# Designing a nanobody against a LytTr DNA-binding region

The target is the LytTr DNA-binding region from *Gemmatirosa kalamazoonensis*.

Target sequence: MYDPGTHFVMLHVEEIDWIEAAASYVRVHARDRVFVLRGTMSALEQRLDLRQFARIHRSTIVNVDRVREIRPERHGDYDIVLADGRTLRLGRAYRETLLGR

Starting nanobody (both chains are numbered sequentially, not by an antibody scheme): QVQLVESGGGSVQAGGSLRLSCAASGVTSDIRGEGWFRQAPGKQREFVAAISLRDGSTYYADSVKGRFTITRDNAKNTMYLQMDSLKPEDTAVYYCNALVYIGPGYFRLYWGQGTQVTVSS

The predicted pose of the binder on its target:
């Protein structure tokens, strides 16, 4: 992963917690750091190890190894709680990725 | 497929201890994480503890931190919940679960059938 504001930094995949879309960029959250890369969620999804990462929302990919809890919410919705307590929404269209058919 | 069987539930006096077990069978090589949840009568199921099979990291709900300990015997595919200093508020059906890789970008959450824990004052 590259940090365009400082210098080239090696980022181990296990350090990535979650990734979000931000217009024409994606924001890669690795512990307390954020790396901004030009690209789309679809393009990034093609590059990621999908044995470790799952798309949970049109704007969100999560590292499954960093998932602490899949929390039921009202009306059959779910939240994904990460190791650091961050809560992300599981989109209805993506429910199959973590809950099965 | 993965099947989960809880055991070790029962009745105990407040201040006592219990150890729950969750034995996993089936295609267990793809389990990525396991956890414990509980549900008291009239309440929603709530998170208790979880363990990552990748690095062994453990996580606890605030209400049990310091009293409960989650561990895993990877050779036996069995997760444990040591529950010490039990309180009447810990009374619930306890469920284990496992998050399992089933294909690129797809995971599945399996649940056990639950085991009753009753803590009397």
């Amino acid at each position: 992963m590259y940090d365009p504001g400082t210098h080239f930094v090696m980022l181990h995949v296990e350090e990535i917690d979650w990734i979000e879309a931000a217009a024409s960029y994606v924001r890669v959250h690795a512990r307390d750091r954020v790396f901004v890369l030009r690209g789309t969620m679809s393009a990034l999804e093609q590059r990621l190890d999908l044995r470790q990462f799952a798309r949970i929302h049109r704007s969100t990919i999560v590292n499954v190894d960093r998932v602490r809890e899949i929390r039921p919410e009202r009306h059959g919705d779910y939240d994904i709680v990460l190791a650091d307590g961050r809560t992300l929404r599981l989109g209805r269209a993506y429910r199959e990725t973590l809950l099965g058919r | 497929q993965v099947q989960l069987v809880e055991s070790g539930g029962g009745s105990v006096q407040a201040g006592g201890s219990l150890r729950l077990s969750c034995a996993a069978s089936g295609v267990t090589s793809d389990i990525r994480g396991e956890g414990w949840f509980r549900q008291a009568p009239g309440k929603q199921r709530e998170f208790v503890a979880a363990i990552s099979l990748r690095d062994g990291s453990t996580y606890y709900a605030d209400s049990v931190k310091g009293r409960f300990t989650i561990t895993r015997d990877n050779a036996k595919n069995t997760m444990y919940l040591q529950m010490d200093s039990l309180k009447p508020e810990d009374t619930a059906v306890y469920y284990c679960n496992a998050l399992v890789y089933i294909g690129p970008g797809y995971f599945r959450l399996y649940w056990g059938q639950g085991t009753q824990v009753t803590v009397s004052s």

All the structures and binding effects described here are computed predictions, not measurements.

## 1. What does L109T do in the binder's CDR3?

Prediction: L109T makes computed binding go down. The original leucine rests against I70 and L99 of the target, both hydrophobic. Threonine is shorter and more polar, so it probably covers them less well, though the model cannot place this candidate reliably enough to show that. The starting nanobody remains the best design so far.

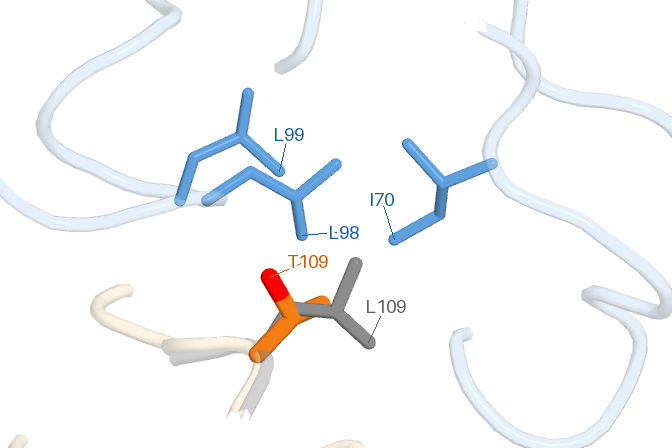
L109T near target I70, L98 and L99, with the old side chain in gray, the new one in orange and target residues in blue. The close-ups each come from a single predicted structure, whose polar contacts are dashed; the text follows the consensus of the predictions, so the two can differ.

## 2. How does F107Y in CDR3 affect binding?

Prediction: With F107Y, the nanobody is predicted to bind more weakly. Binder F107 lies against target A54, V64 and L98, and its backbone forms a hydrogen bond with the backbone of target T97. Tyrosine adds a hydroxyl that may be hard to accommodate among those nonpolar neighbors. The candidate's position on the target is uncertain, and phenylalanine stays.

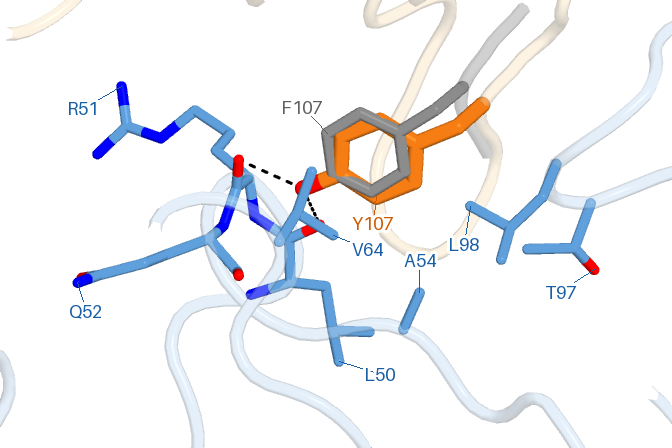
F107Y with nearby target residues, including A54, V64, T97 and L98.

## 3. What happens with Y101H in CDR3?

Prediction: Computed binding goes down with Y101H. The binder's tyrosine leans against target R51, and a broad aromatic ring is often a good partner for arginine. Histidine offers a smaller, more polar ring, which may be a poorer match. No dependable binding arrangement emerges to check this, and the substitution is dropped.

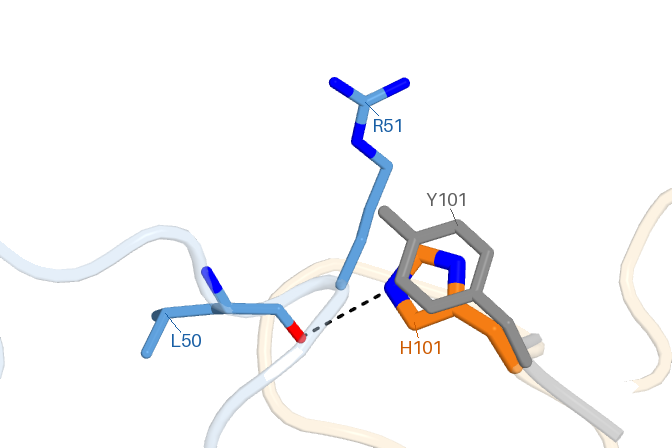
Y101H beside target L50 and R51.

## 4. What about methionine at the same position, Y101M?

Prediction: The Y101M candidate is predicted to bind more weakly than the starting design. Methionine is hydrophobic and flexible, but it has no flat face to present to target R51. Its contacts cannot be modelled with confidence, so the value of tyrosine's ring is an inference. Y101 is kept.

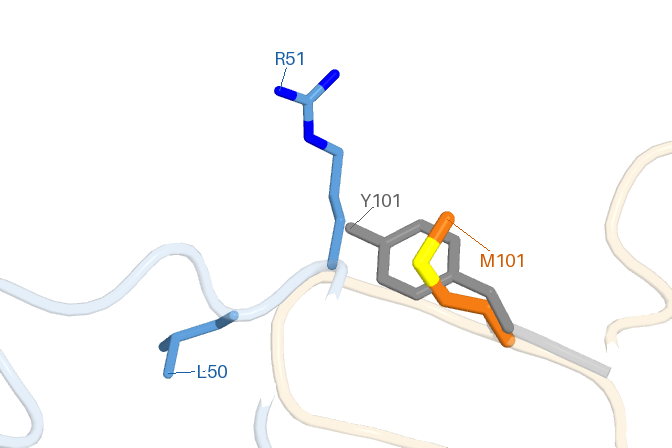
Y101M with target residues L50 and R51.

## 5. What is the effect of Y106F in CDR3?

Prediction: Y106F leaves computed binding about the same. Binder Y106 touches T97 on a target helix, and phenylalanine keeps that contact while also meeting neighboring E96. The tyrosine hydroxyl therefore seems to contribute little here. The added contact brings no clear benefit, so the best design so far is unchanged.

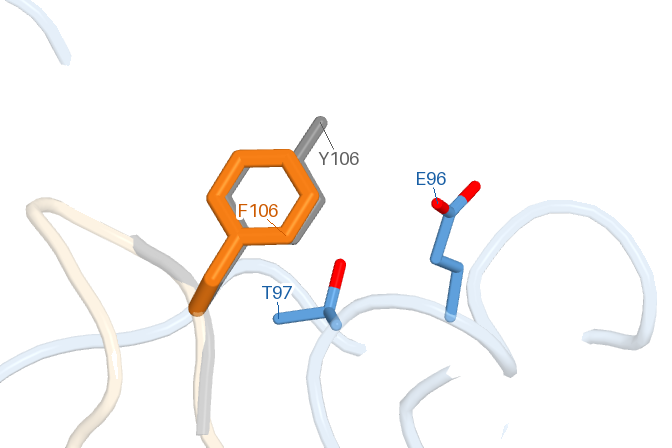
Y106F next to target E96 and T97.

## 6. How does the binder respond to L109R?

Prediction: Computed binding goes down when L109R is introduced. Arginine puts a long, charged side chain where leucine meets target I70 and L99, and the resulting complex is too uncertain to read. As with threonine, the likely cost is the loss of a good nonpolar match. Leucine stays.

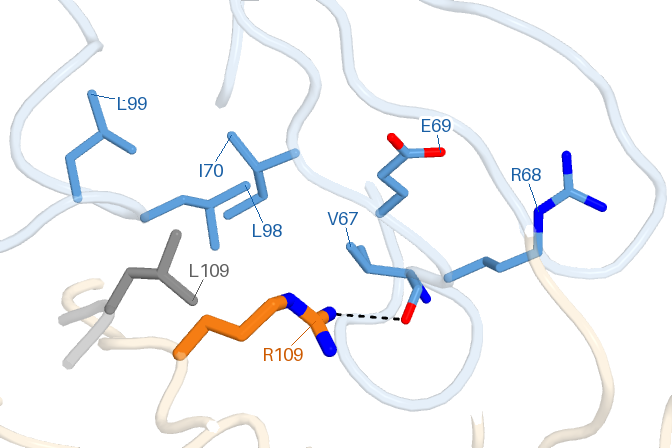
L109R among nearby target residues, including I70, L98 and L99.

## 7. What does F107L change?

Prediction: F107L yields a nanobody that is predicted to bind more weakly, so it is set aside. Leucine is hydrophobic too, but it may not fill the space by target A54, V64 and L98 as phenylalanine does. The model finds no trustworthy placement. Together with the tyrosine result, this suggests that both shape and nonpolar character matter at binder position 107.

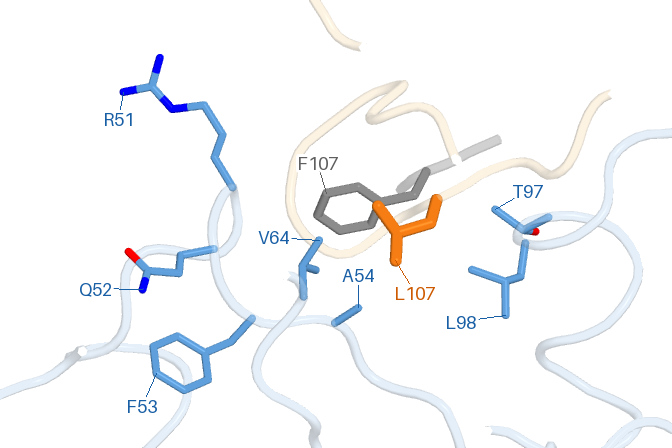
F107L with its target surroundings, including A54, V64, T97 and L98.

## 8. How does Y101R fare?

Prediction: With Y101R, computed binding goes down, and the starting design stands. The substitution swaps the ring next to target R51 for another positive charge, and the new contacts are unresolved. Repulsion could contribute, but uncharged methionine also loses here, so the missing tyrosine ring is the more general explanation.

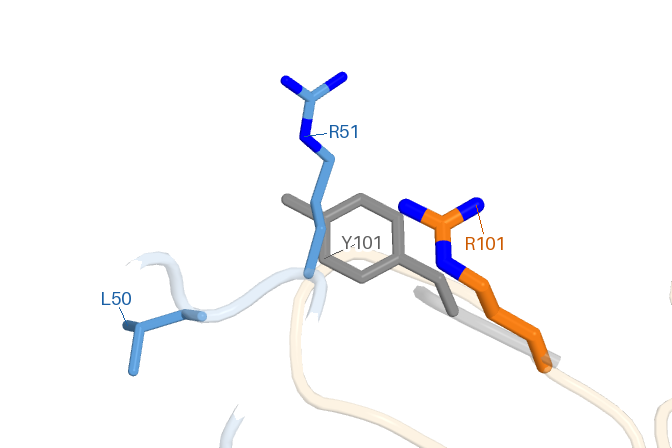
Y101R alongside target L50 and R51.

## 9. What comes of Y106R?

Prediction: Y106R makes computed binding go up. Arginine touches target T97 just as tyrosine does, and binder P104 gains a contact with target L50, which may reflect a small adjustment of CDR3. Target E96 is close, but no salt bridge appears, and the contacts do not fully explain the gain. The Y106R candidate becomes the best design so far.

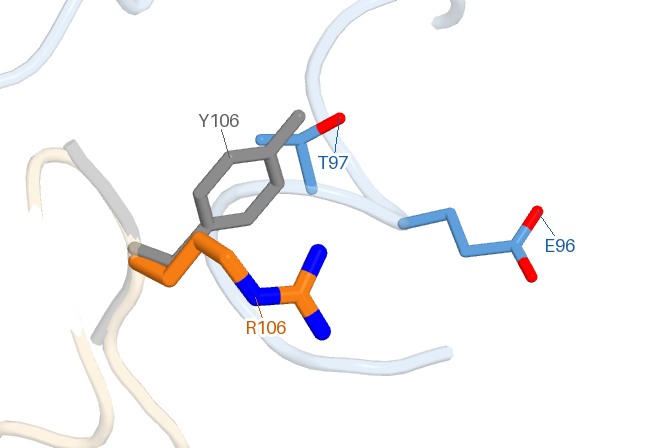
Y106R near target E96 and T97.

## 10. What does Y101M do alongside R106?

Prediction: On this new background, Y101M is predicted to bind more weakly. Methionine again replaces the ring that meets target R51, and again the model cannot settle on how the two proteins fit together. Arginine at binder position 106 does not appear to make the tyrosine dispensable, so Y101 stays.

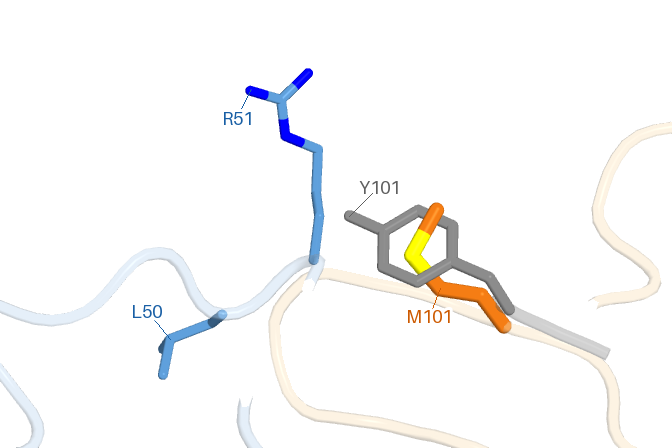
Y101M in the R106 design, with target L50 and R51.

## 11. What is the outcome of Y101E?

Prediction: Computed binding goes down sharply with Y101E, and the substitution is discarded. Glutamate could in principle form a salt bridge with target R51, but no reliable structure of this complex supports one. An opposite charge seems a poor replacement for the broad contact that tyrosine provides.

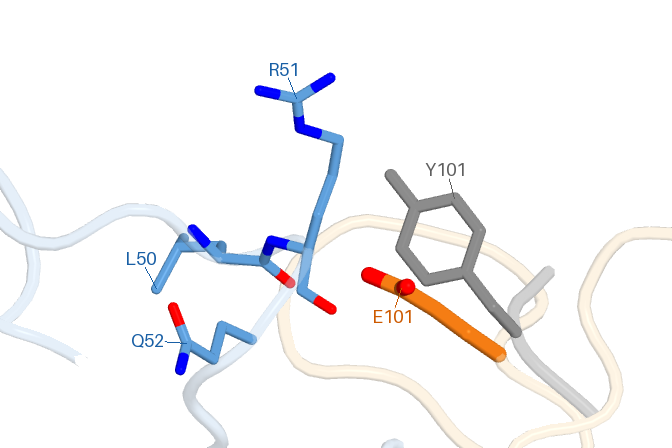
Y101E laid onto the earlier design's pose, near target L50, R51 and Q52.

## 12. How does G33L in CDR1 affect the complex?

Prediction: With G33L, the nanobody is predicted to bind far more tightly. Glycine has no side chain and makes no steady contact with the target, whereas leucine reaches target V67 and R68. It probably fills unused space with nonpolar surface.

CDR3's contacts change too. Binder F107 gains a backbone-to-backbone hydrogen bond with target G100, binder L109 gains one with target L99, and binder R108 now touches target L99. The contact between binder P104 and target L50 is lost. The benefit may thus come partly from how CDR3 sits. The best design so far now carries G33L and Y106R.

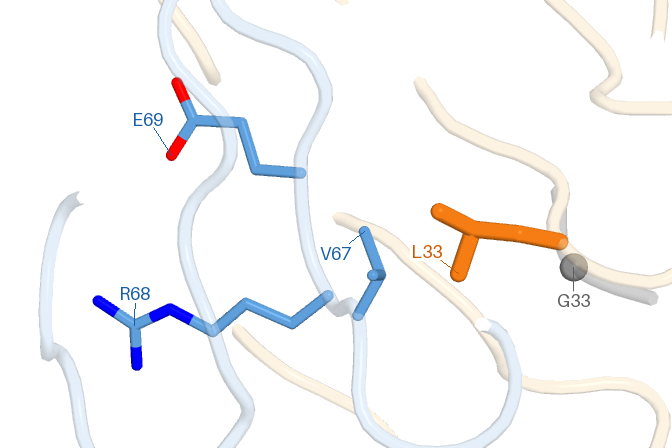
G33L beside target V67, R68 and E69.

## 13. What does Y59D do in CDR2?

Prediction: Y59D sends computed binding down steeply. Binder Y59 lies across target R68 and A83, meeting both a charged residue and a small nonpolar one. Aspartate complements the arginine's charge but is probably too short to cover the same surface. The candidate's placement is uncertain, and tyrosine is retained.

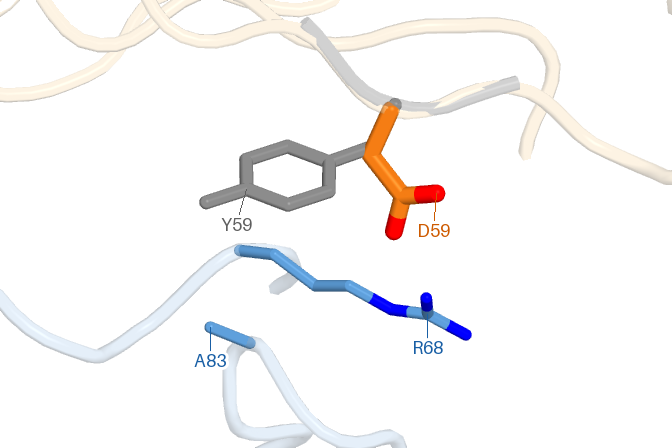
Y59D laid onto the earlier design's pose, with target R68 and A83.

## 14. What happens with L109E?

Prediction: The L109E candidate is predicted to bind much more weakly. In the best design so far, binder L109 contacts target I70 and L99 and pairs with the backbone of the latter. With glutamate, no convincing arrangement is found. Polar, positive and negative replacements have all lost here, which points to a need for a hydrophobic side chain. Leucine is kept.

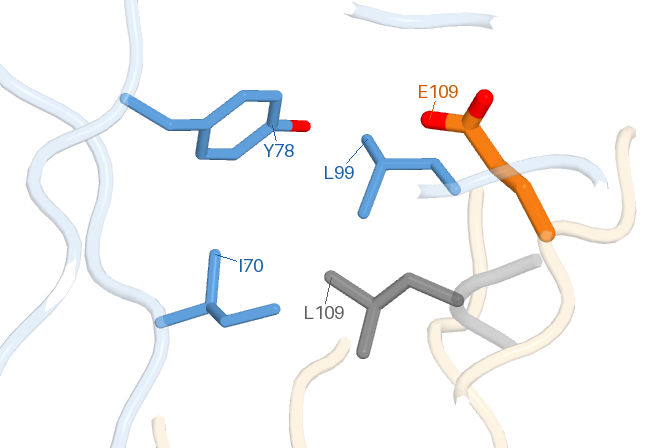
L109E near target I70, Y78 and L99.

## 15. How does Y101E behave with L33 present?

Prediction: Y101E makes computed binding go down by a wide margin. This time the contacts can be read: glutamate touches target R51, as tyrosine does, but forms no salt bridge. The backbone hydrogen bond between binder L109 and target L99 also disappears, suggesting that the tyrosine helps position other parts of CDR3. The substitution is not carried forward.

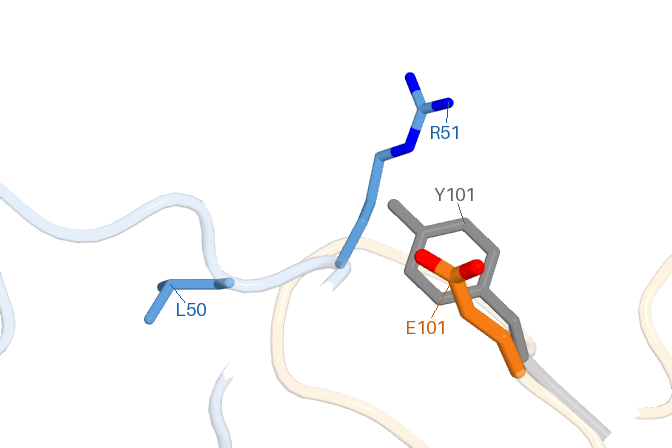
Y101E in the design carrying L33, beside target L50 and R51.

## 16. What is the effect of S52V in CDR2?

Prediction: Computed binding goes up with S52V. Serine has no consistent target contact, and valine only grazes target D65, V67 and R68. Meanwhile, binder R32 in CDR1 gains a contact with target V64. With so little direct contact, valine may act by supporting the neighboring loop. S52V joins G33L and Y106R in the best design so far.

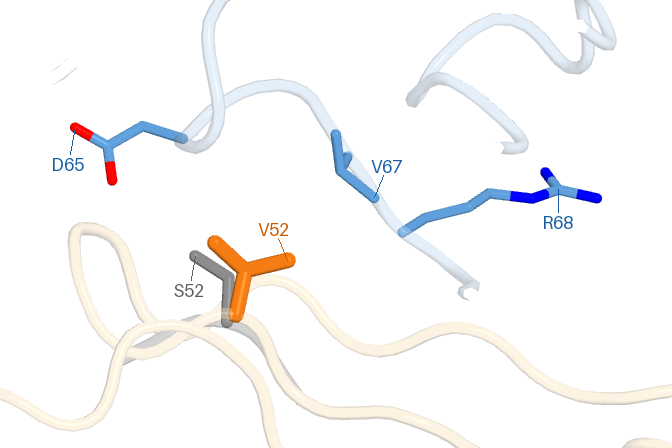
S52V near target D65, V67 and R68.

## 17. How does Y101H fare with L33 and V52 in place?

Prediction: With Y101H, this design is predicted to bind more weakly. Histidine still touches target R51, and no other contact changes, so the contacts alone do not explain the drop. Tyrosine's larger ring may simply cover the arginine better, which would fit every replacement tried here. Y101 remains.

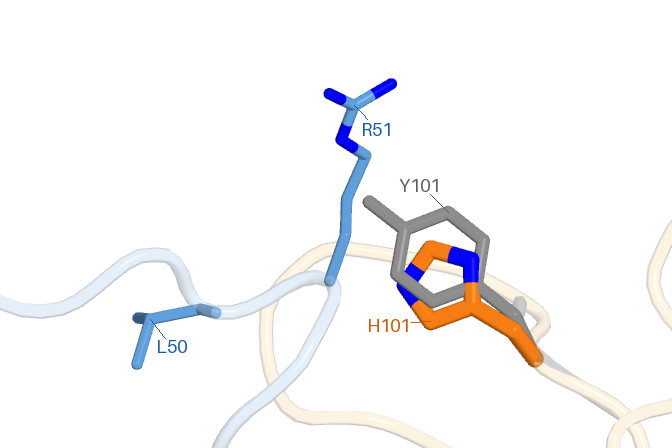
Y101H in the design carrying L33 and V52, with target L50 and R51.

## 18. What does Y59E change?

Prediction: Computed binding goes down markedly with Y59E, so it is left out. Glutamate keeps the contact with target R68 but loses target A83, and it forms no salt bridge. Binder R32 also loses its contact with target V64. As with aspartate, negative charge does not seem to compensate for removing the ring.

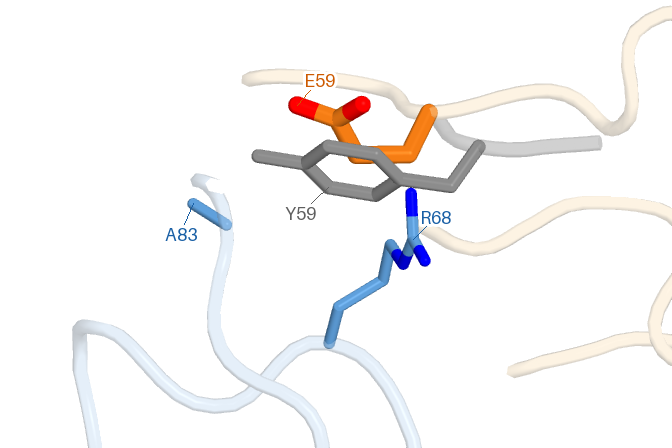
Y59E beside target R68 and A83.

## 19. What comes of Y59N?

Prediction: Y59N leaves the nanobody predicted to bind far more weakly. Asparagine touches target R68 and even forms a hydrogen bond with it. However, it misses target A83, and binder L33 loses its contact with target V67. All the replacements at position 59 suggest that spanning R68 and A83 matters more than offering the arginine a polar partner. Tyrosine stays.

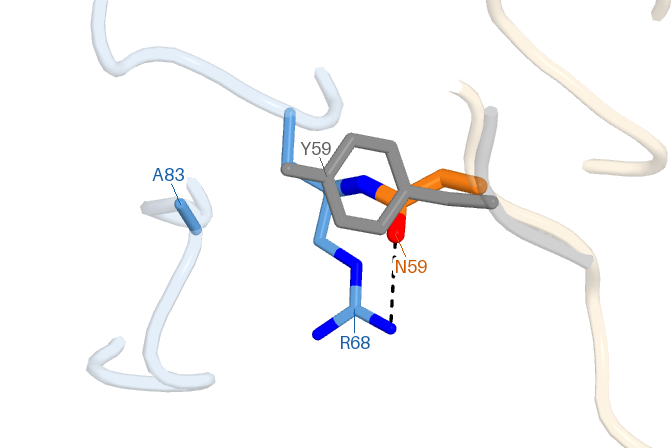
Y59N with target R68 and A83.

## What this target wants from a binder

The best design overall carries G33L, S52V and Y106R. It is predicted to bind far more tightly than the starting nanobody, and its interface is modelled with confidence.

Final sequence: QVQLVESGGGSVQAGGSLRLSCAASGVTSDIRLEGWFRQAPGKQREFVAAIVLRDGSTYYADSVKGRFTITRDNAKNTMYLQMDSLKPEDTAVYYCNALVYIGPGRFRLYWGQGTQVTVSS

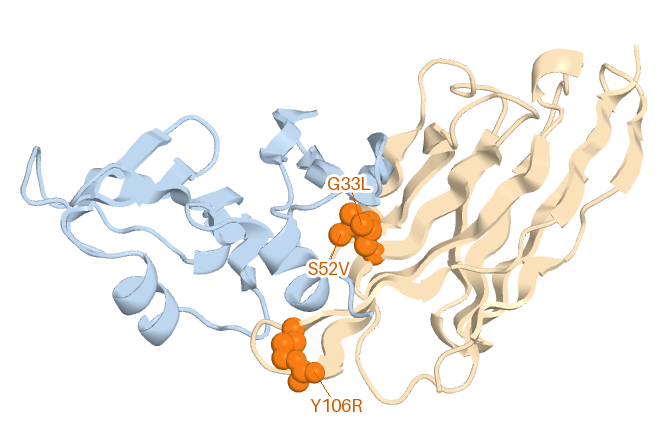
The whole final complex, with the target in pale blue, the binder in pale orange and the side chains that differ from the start as orange spheres.

The predictions favor a hydrophobic anchor in CDR3: phenylalanine at binder position 107 against target A54, V64 and L98, and leucine at 109 against target I70 and L99. Backbone hydrogen bonds accompany these contacts, linking binder G105, F107 and L109 to target L50, T97, G100 and L99. Tyrosine is favored at binder positions 101 and 59, where it lies against target R51 and R68, respectively.

The largest predicted gain comes from leucine at binder position 33, which in the final design meets target V67, R68 and E69. Valine at 52 and arginine at 106 are also favored, for less certain reasons. Binder R32 and R54 form salt bridges with target D65, while the framework's F37 and W111 meet target P72 and its F47 meets target E69, though none of these positions was varied.

The predictions argue against polar or charged residues at binder position 109, against an added hydroxyl or a smaller side chain at 107, and against trading either tyrosine for an acid merely because an arginine is nearby. On this target, they favor keeping the well-fitted rings and adding nonpolar contact where the binder leaves room.